Side-chain changes in a minibinder for a Paenibacillus DUF6985 protein

The target, a DUF6985 domain-containing protein from Paenibacillus: MTKQILDLTLDEFGYKGMINLPVWNEFTSNSDDVYEVNFGGDINSPLLSELRDTYDFIVSNQEEIKNVILQELFEEYSGFQAKYCDDEDDEFMPDLTCVNDLKPLISLARVHILDVIKDGIAYIGFEFDCSWDEEHGFGVMLFKNEVVAMGGSDSSFLSWIANDHLNESSDSN

The starting 66-residue binder: GREELEKERAKLLELYVFLRFRHAETLEKIEANGSEALEKIKESIEMKMEGTLEEIAEVEEMIARA

Here is the predicted structure of the unmutated complex.
């Protein structure tokens, strides 16, 4: 078990650092083992230990996280294909036969660790470039190994998505 | 009512922050190795930023009248 020392830099969007996710190196546009990780919200809050624990969770569980992201995208892909690809799709949204056919279509751009906490761990966003929508990209919100939402790249960042999931068992609207 | 409008305003502000982040990233990519594709993405983000600001202004006016 290894706790990472977070070497963060501050910019106008918050704190950012680097995260080692070699499981994503097989994807088309990034051959580096390390990716940018951004921390949302006010990093000066008392949530620092939860953010560190989440960072460590991502590194320790990266293979399982990758598998659930790819499986969910694979299952949703035919729906996207049907929406976009009547007669013009063959290079940008080719037919898939297995999950590995996704490799040339997406590239992990960065990870977001949100300031929404459930059970001591933060919600996580994975932001991708994708072949079918250069303009909007592709994004996934997760809680641990559970896919919470999937959509354009903003789905990896918008904390209200995470808050809706957190409040899901509540009857108040 | 006012509470729903405040929630809508907060969602739009968060979207605006994300668009600013993407805009800054796109500008960095253009400086490093600009392309026609990157310039089009930059322009699309700028249009969405302007639209989001207009929506925020509309919601803020509705809040002021509530």
């Amino acid at each position: 078990m290894t706790k990472q020392i977070l070497d963060l830099t501050l910019d106008e969007f918050g704190y950012k650092g680097m995260i080692n996710l070699p499981v994503w190196n097989e994807f088309t546009s990034n051959s580096d083992d390390v990716y940018e990780v951004n921390f949302g919200g006010d990093i000066n809050s008392p949530l620092l230990s939860e953010l560190r624990d989440t960072y460590d969770f991502i590194v320790s569980n990266q293979e399982e996280i990758k598998n659930v992201i790819l499986q969910e995208l694979f299952e949703e892909y035919s729906g996207f294909q049907a929406k976009y690809c009547d007669d013009e799709d063959d290079e940008f949204m080719p037919d898939l036969t297995c999950v590995n056919d996704l490799k040339p279509l997406i590239s992990l751009a960065r990870v977001h660790i949100l300031d929404v906490i459930k059970d001591g761990i933060a919600y996580i966003g994975f932001e991708f470039d994708c072949s079918w929508d250069e303009e909007h990209g592709f994004g996934v919100m997760l809680f641990k190994n559970e896919v919470v939402a999937m959509g354009g790249s903003d789905s990896s960042f918008l904390s209200w998505i995470a808050n809706d999931h957190l409040n899901e068992s509540s009857d108040s609207n | 009512g006012r509470e729903e409008l405040e929630k809508e305003r907060a969602k739009l502000l968060e979207l605006y922050v994300f668009l600013r982040f993407r805009h800054a990233e796109t500008l960095e990519k253009i400086e490093a190795n600009g392309s026609e594709a990157l310039e089009k993405i930059k322009e699309s983000i700028e249009m969405k930023m302007e639209g989001t600001l207009e929506e925020i202004a509309e919601v803020e006016e509705m809040i002021a009248r509530a």

The site combines a hydrophobic stretch of the target (Phe157, Leu158, Trp160), a charged strand surface (Arg110, Glu127), and loops carrying Phe13 and Glu134 to His136. The binder's first helix covers most of it, while its second meets the Glu134 loop. All structures and binding effects here are predictions from modelled interfaces, not measurements. Each round alters the template, meaning the best design so far.

1. What does p.Lys11Trp + p.Glu14Gln + p.Phe18Lys do in the first helix? The design ranks far lower, with no reliable pose. In the template, Lys11 rests on target Trp160, Glu14 hydrogen-bonds to Ser159, and Phe18 lies against Glu127, Ser153, Asp154 and Phe157. Trading that ring for a charge may be costly, but the changes cannot be separated.

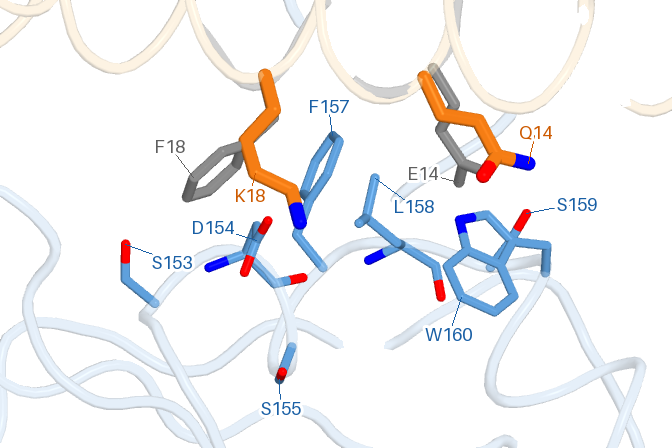
Changes p.Phe18Lys + p.Glu14Gln overlaid on the template's pose near target Phe157 and Ser159, with old side chains gray, new ones orange and target residues blue. Dashes in these pictures mark polar contacts in a single prediction; only those that persist from model to model count as bonds in the text.

2. How does p.Ala37Leu fare in the second helix? The ranking is essentially unchanged. Alanine has no steady contact and leucine only grazes target Glu134, while binder Phe18 loses touch with Glu127. The template keeps alanine.

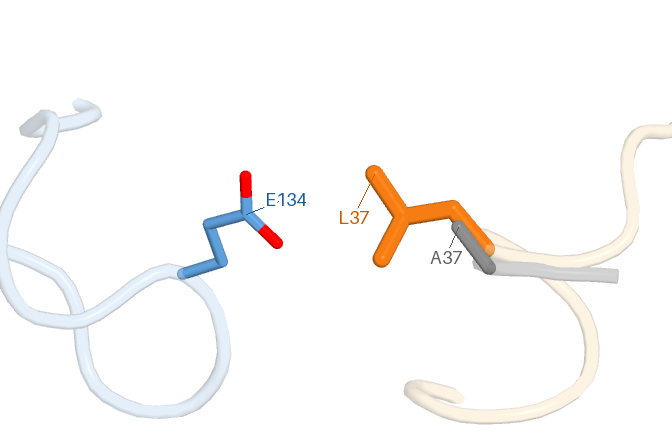
Change p.Ala37Leu beside target Glu134.

3. What follows from p.Arg22Asp in the first helix? The calculation strongly disfavors it and finds no dependable pose. Arg22 hydrogen-bonds to the backbone of target Glu135. Aspartate cannot donate that bond, and its negative charge is probably unwelcome near Glu127 and Glu135.

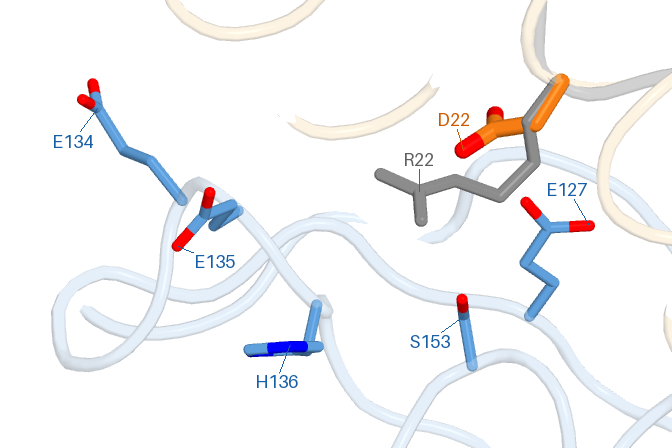
Change p.Arg22Asp overlaid on the template's pose near target Glu127 and Glu135.

4. What about p.Lys11Arg + p.Arg22Phe + p.Ala24Val? This variant ranks far lower and cannot be placed with confidence. The changes affect Lys11's packing on target Trp160, Arg22's bond to Glu135 and Ala24's fit against Phe13. Phenylalanine may suit the acidic surroundings poorly, though any of the three could be responsible.

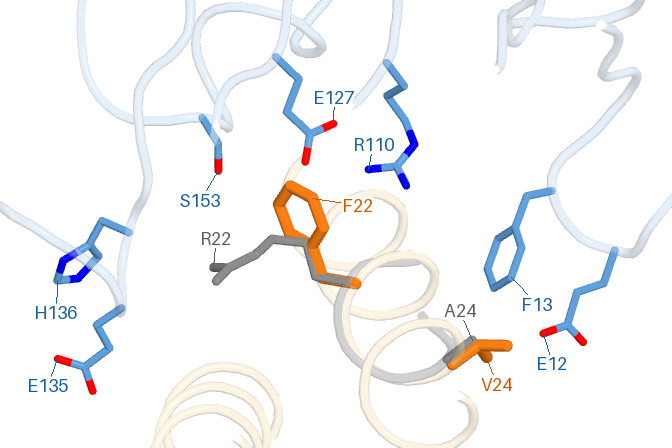
Changes p.Arg22Phe + p.Ala24Val overlaid on the template's pose near target Phe13, Glu127 and Glu135.

5. How is p.Arg22Lys received? The modelled interaction gets stronger, and this becomes the template. Lysine exchanges arginine's backbone bond to target Glu135 for a salt bridge with Glu127. That pairing apparently outweighs the nearby positive charge of Arg110 and the loss of packing between binder Phe18 and Glu127, and between binder Ser44 and Glu135.

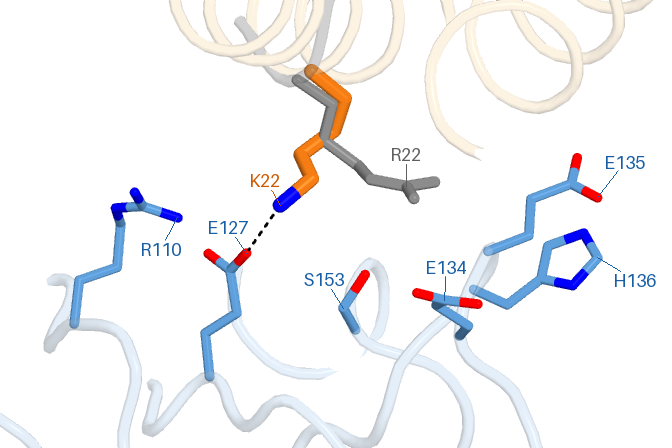
Change p.Arg22Lys among target Arg110, Glu127 and Glu135.

6. Where does p.Lys22His + p.Ser44His + p.Lys48Leu land? It ranks lower. His22 reduces the salt bridge with target Glu127 to a hydrogen bond. In the second helix, His44 trades serine's bond to Glu135 for one to His136 and packs on both, while Leu48 gives up lysine's bridge to Glu135 and bond to His136. The lost charge pairs plausibly matter more than the added packing.

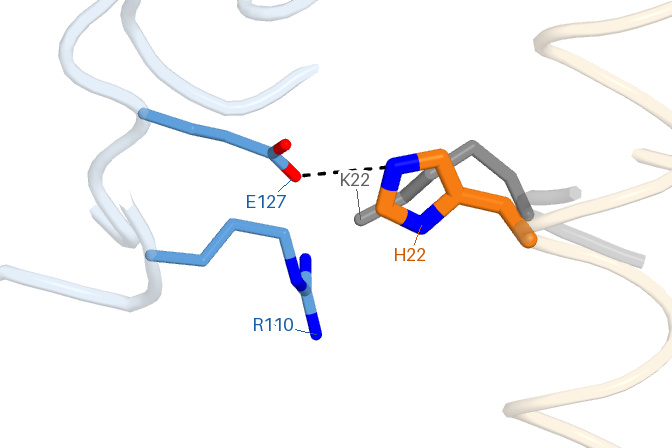
Change p.Lys22His beside target Arg110 and Glu127.

7. What happens with p.Glu14Asp in the first helix? The calculation favors it, and it is carried forward. Glutamate bonds to target Ser159 and its backbone, whereas aspartate bonds to the backbone of both Ser159 and Trp160 and adds packing on Trp160. The shorter acid seems better placed to accept bonds from the backbone amides at this helix's start. Binder Phe21 also gains contact with His112.

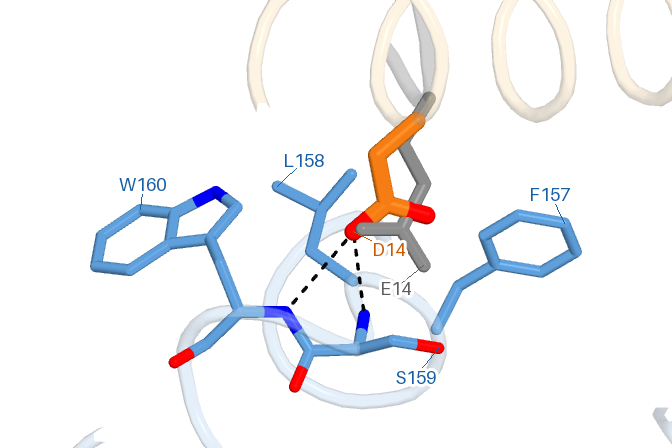
Change p.Glu14Asp beside target Leu158, Ser159 and Trp160.

8. What comes of p.Val17Ala + p.Glu25Asp + p.Ala37Leu? The design ranks higher, and all three changes enter the template. Ala17 still touches target Phe157. Asp25 keeps the salt bridge to Arg110 without glutamate's closeness to Glu127, which may ease repulsion. Leu37 packs against Glu134 as binder Ile41 leaves it, and Asp14 loses contact with Leu158. Leucine alone made no difference in round 2, and no single change can be credited here.

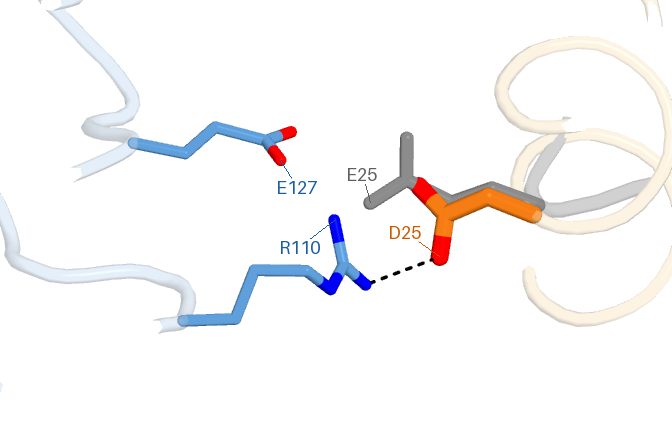
Change p.Glu25Asp beside target Arg110 and Glu127.

9. What is the effect of p.Lys7Tyr, early in the first helix? The ranking holds level, so it is not kept. Lysine has no steady partner, and tyrosine hydrogen-bonds to target Asp164. A bond at the rim may gain little over bonding to water.

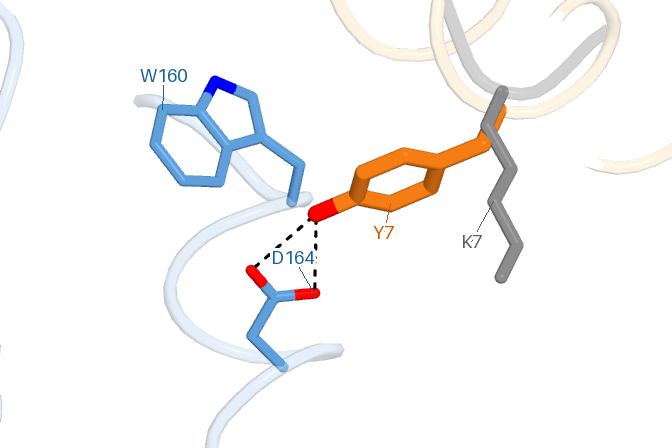
Change p.Lys7Tyr near target Trp160 and Asp164.

10. How does p.Asp14Val + p.Phe18Ala + p.Lys22Asn turn out? It is heavily disfavored by the calculation, and no trustworthy pose emerges. Valine cannot make Asp14's bonds to the target backbone, alanine lacks the ring that covers Ser153, Asp154 and Phe157, and asparagine has no charge to pair with Glu127. Their individual costs are unknown.

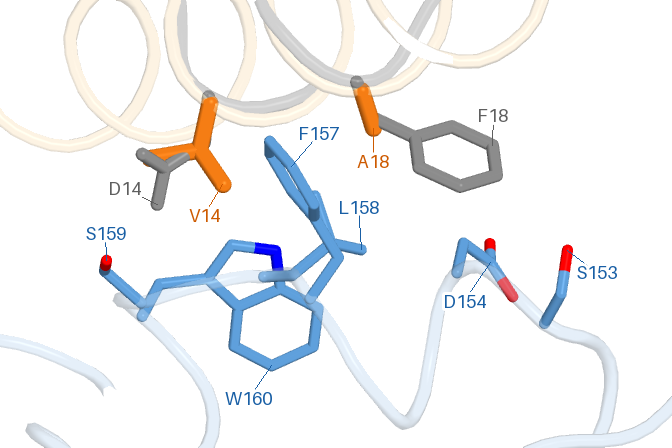
Changes p.Asp14Val + p.Phe18Ala overlaid on the template's pose near target Phe157, Ser159 and Trp160.

11. What does p.Leu15Tyr do in the first helix? The calculation shows no real preference, and leucine stays. Leucine brushes target Leu158, and tyrosine only skims Leu158 and Asp154, suggesting a peripheral position.

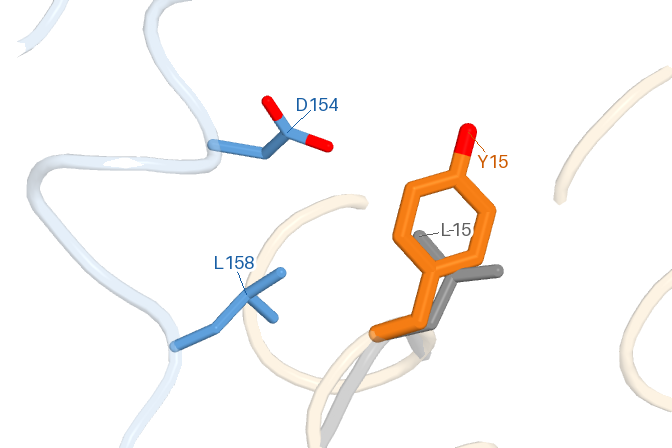
Change p.Leu15Tyr near target Asp154 and Leu158.

12. And p.Phe21Arg + p.Ala24Ile + p.Lys48Tyr? The modelled interaction gets much weaker. Phe21 nestles among target Phe13, Asn38, Arg110, His112 and Phe157, but arginine keeps only Phe13 packing and a hydrogen bond to Asn38. Ile24 still meets Phe13, and Tyr48 bonds to Glu135 and His136 without lysine's salt bridge. Binder Asp14 also loses its hold on Trp160. Vacating the ring's pocket is a likely contributor.

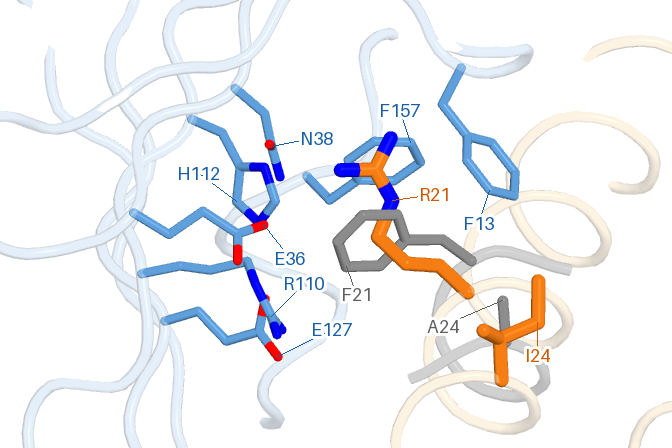
Changes p.Phe21Arg + p.Ala24Ile near target Phe13, Asn38, Arg110 and Phe157.

13. Where does p.Arg20Ala + p.Lys29Tyr + p.Ser44His rank? It falls far below the template, and its placement is uncertain. Alanine removes Arg20's salt bridge to target Glu12 and the long chain lying on Phe13. Lys29 only skirts Asp129, while Ser44 bonds to Glu135. Losing Arg20 may hurt, but histidine at 44 also appeared in the lower-ranked round 6.

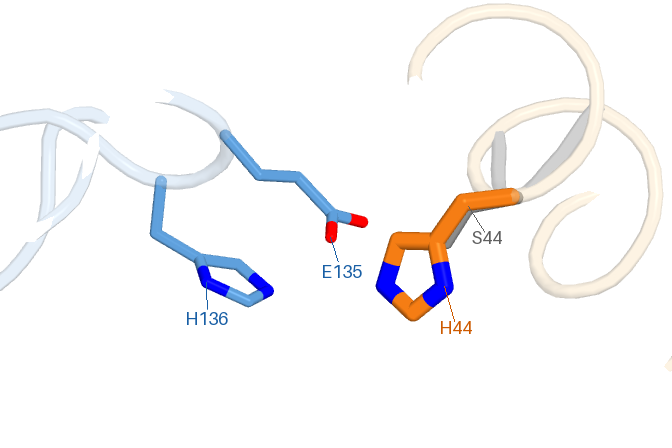
Change p.Ser44His overlaid on the template's pose near target Glu135 and His136.

14. Does p.Lys40Arg in the second helix alter anything? The design ranks about the same and is not adopted. Neither side chain steadily contacts the target, and the charge is conserved.

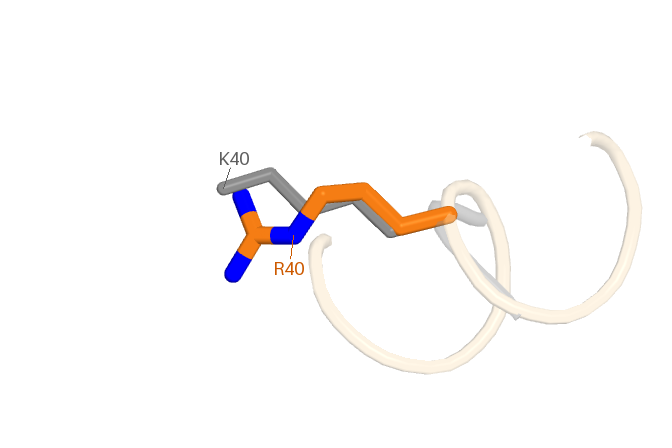
Change p.Lys40Arg, with no target residue close enough to draw.

15. What results from p.Phe18Tyr + p.Arg20His + p.Phe21Tyr? The modelled interaction gets weaker. Both tyrosines keep most of the packing and add hydrogen bonds, Tyr18 to target Ser153 and Tyr21 to Asn38, Arg110 and Glu127. His20 stays on Phe13 but loses the bridge to Glu12. That loss, or the cost of burying hydroxyls, may outweigh the new bonds.

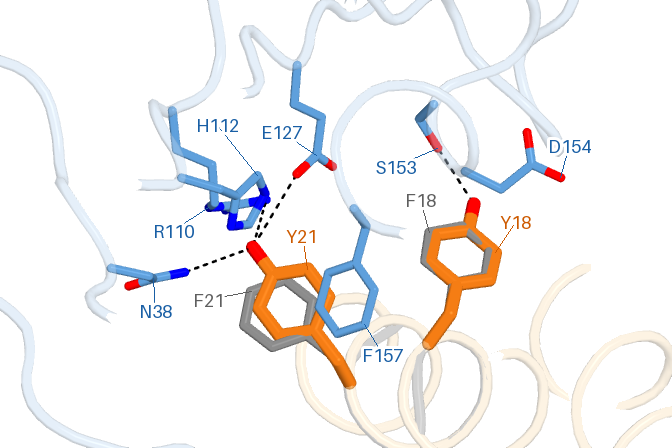
Changes p.Phe21Tyr + p.Phe18Tyr near target Asn38, Arg110, Glu127 and Ser153.

16. How does p.Leu15Phe compare? It ranks level with the template, which is retained. Phenylalanine turns a glancing touch on target Leu158 into packing, and binder Asp14 regains contact there too. The contacts do not explain why this earns nothing.

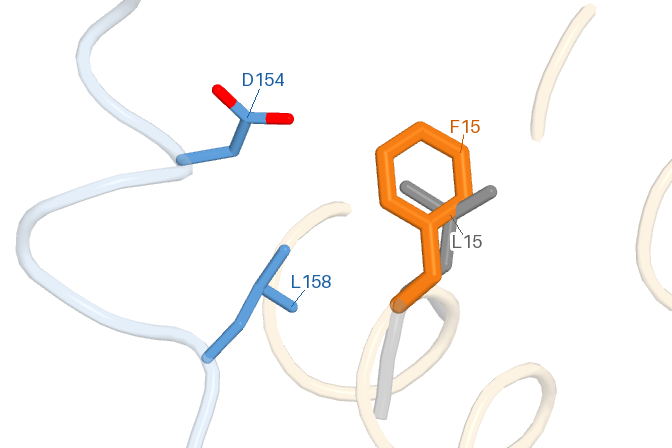
Change p.Leu15Phe near target Asp154 and Leu158.

17. What does p.Leu15Phe + p.Arg20Leu + p.Phe21His give? The calculation disfavors it sharply. Phe15 again packs on target Leu158 and was neutral alone, which points toward the other changes. Leu20 keeps Phe13 but cannot pair with Glu12. The smaller, more polar His21 bonds to Glu127 and retains Arg110 and Phe157, but loses Phe13, Asn38 and His112.

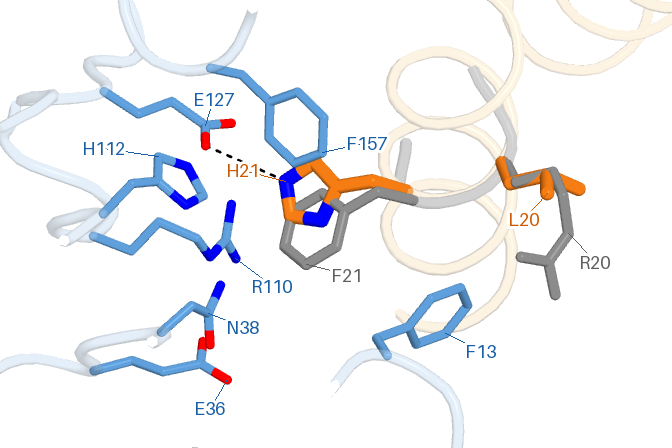
Changes p.Phe21His + p.Arg20Leu near target Phe13, Arg110, Glu127 and Phe157.

The best design comes from round 8 and carries p.Glu14Asp + p.Val17Ala + p.Arg22Lys + p.Glu25Asp + p.Ala37Leu. It ranks far above the start, with a confidently predicted interface.

Its sequence: GREELEKERAKLLDLYAFLRFKHADTLEKIEANGSELLEKIKESIEMKMEGTLEEIAEVEEMIARA

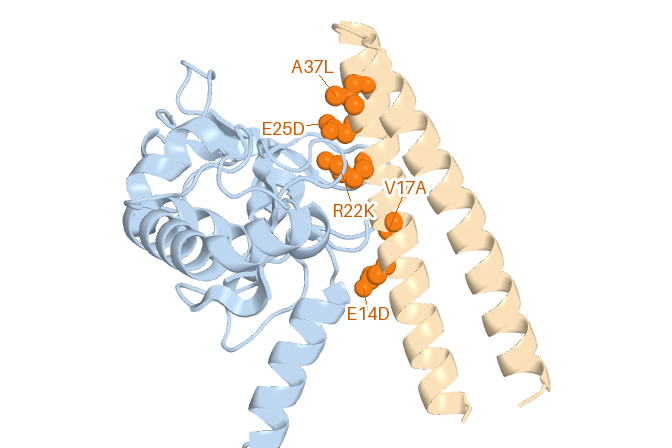
The final complex, with the target pale blue, the binder pale orange and side chains that differ from the start as orange spheres.

For this target, the predictions favor a first helix with aspartate at 14 to meet the Ser159 and Trp160 backbone, and lysine at 22 to pair with Glu127. Both preferences rest on single changes. Evidence from combined changes supports phenylalanines at 18 and 21 against the surface around Phe157, arginine at 20 for Glu12 and Phe13, and aspartate at 25 for Arg110. Alanines suffice at 17 and 24, and Lys11 lies on Trp160. On the second helix, the favored design sets Leu37 and Ile41 against the Glu134 loop, with Ser44 and Lys48 as polar partners for Glu135 and His136.

The calculations argue most directly against an acid at 22. They also disfavor combinations that shrink the two phenylalanines, make them more polar, or remove salt bridges, even when new hydrogen bonds form. The larger side chains tried singly at 7, 15, 37 and 40 bring no predicted gain.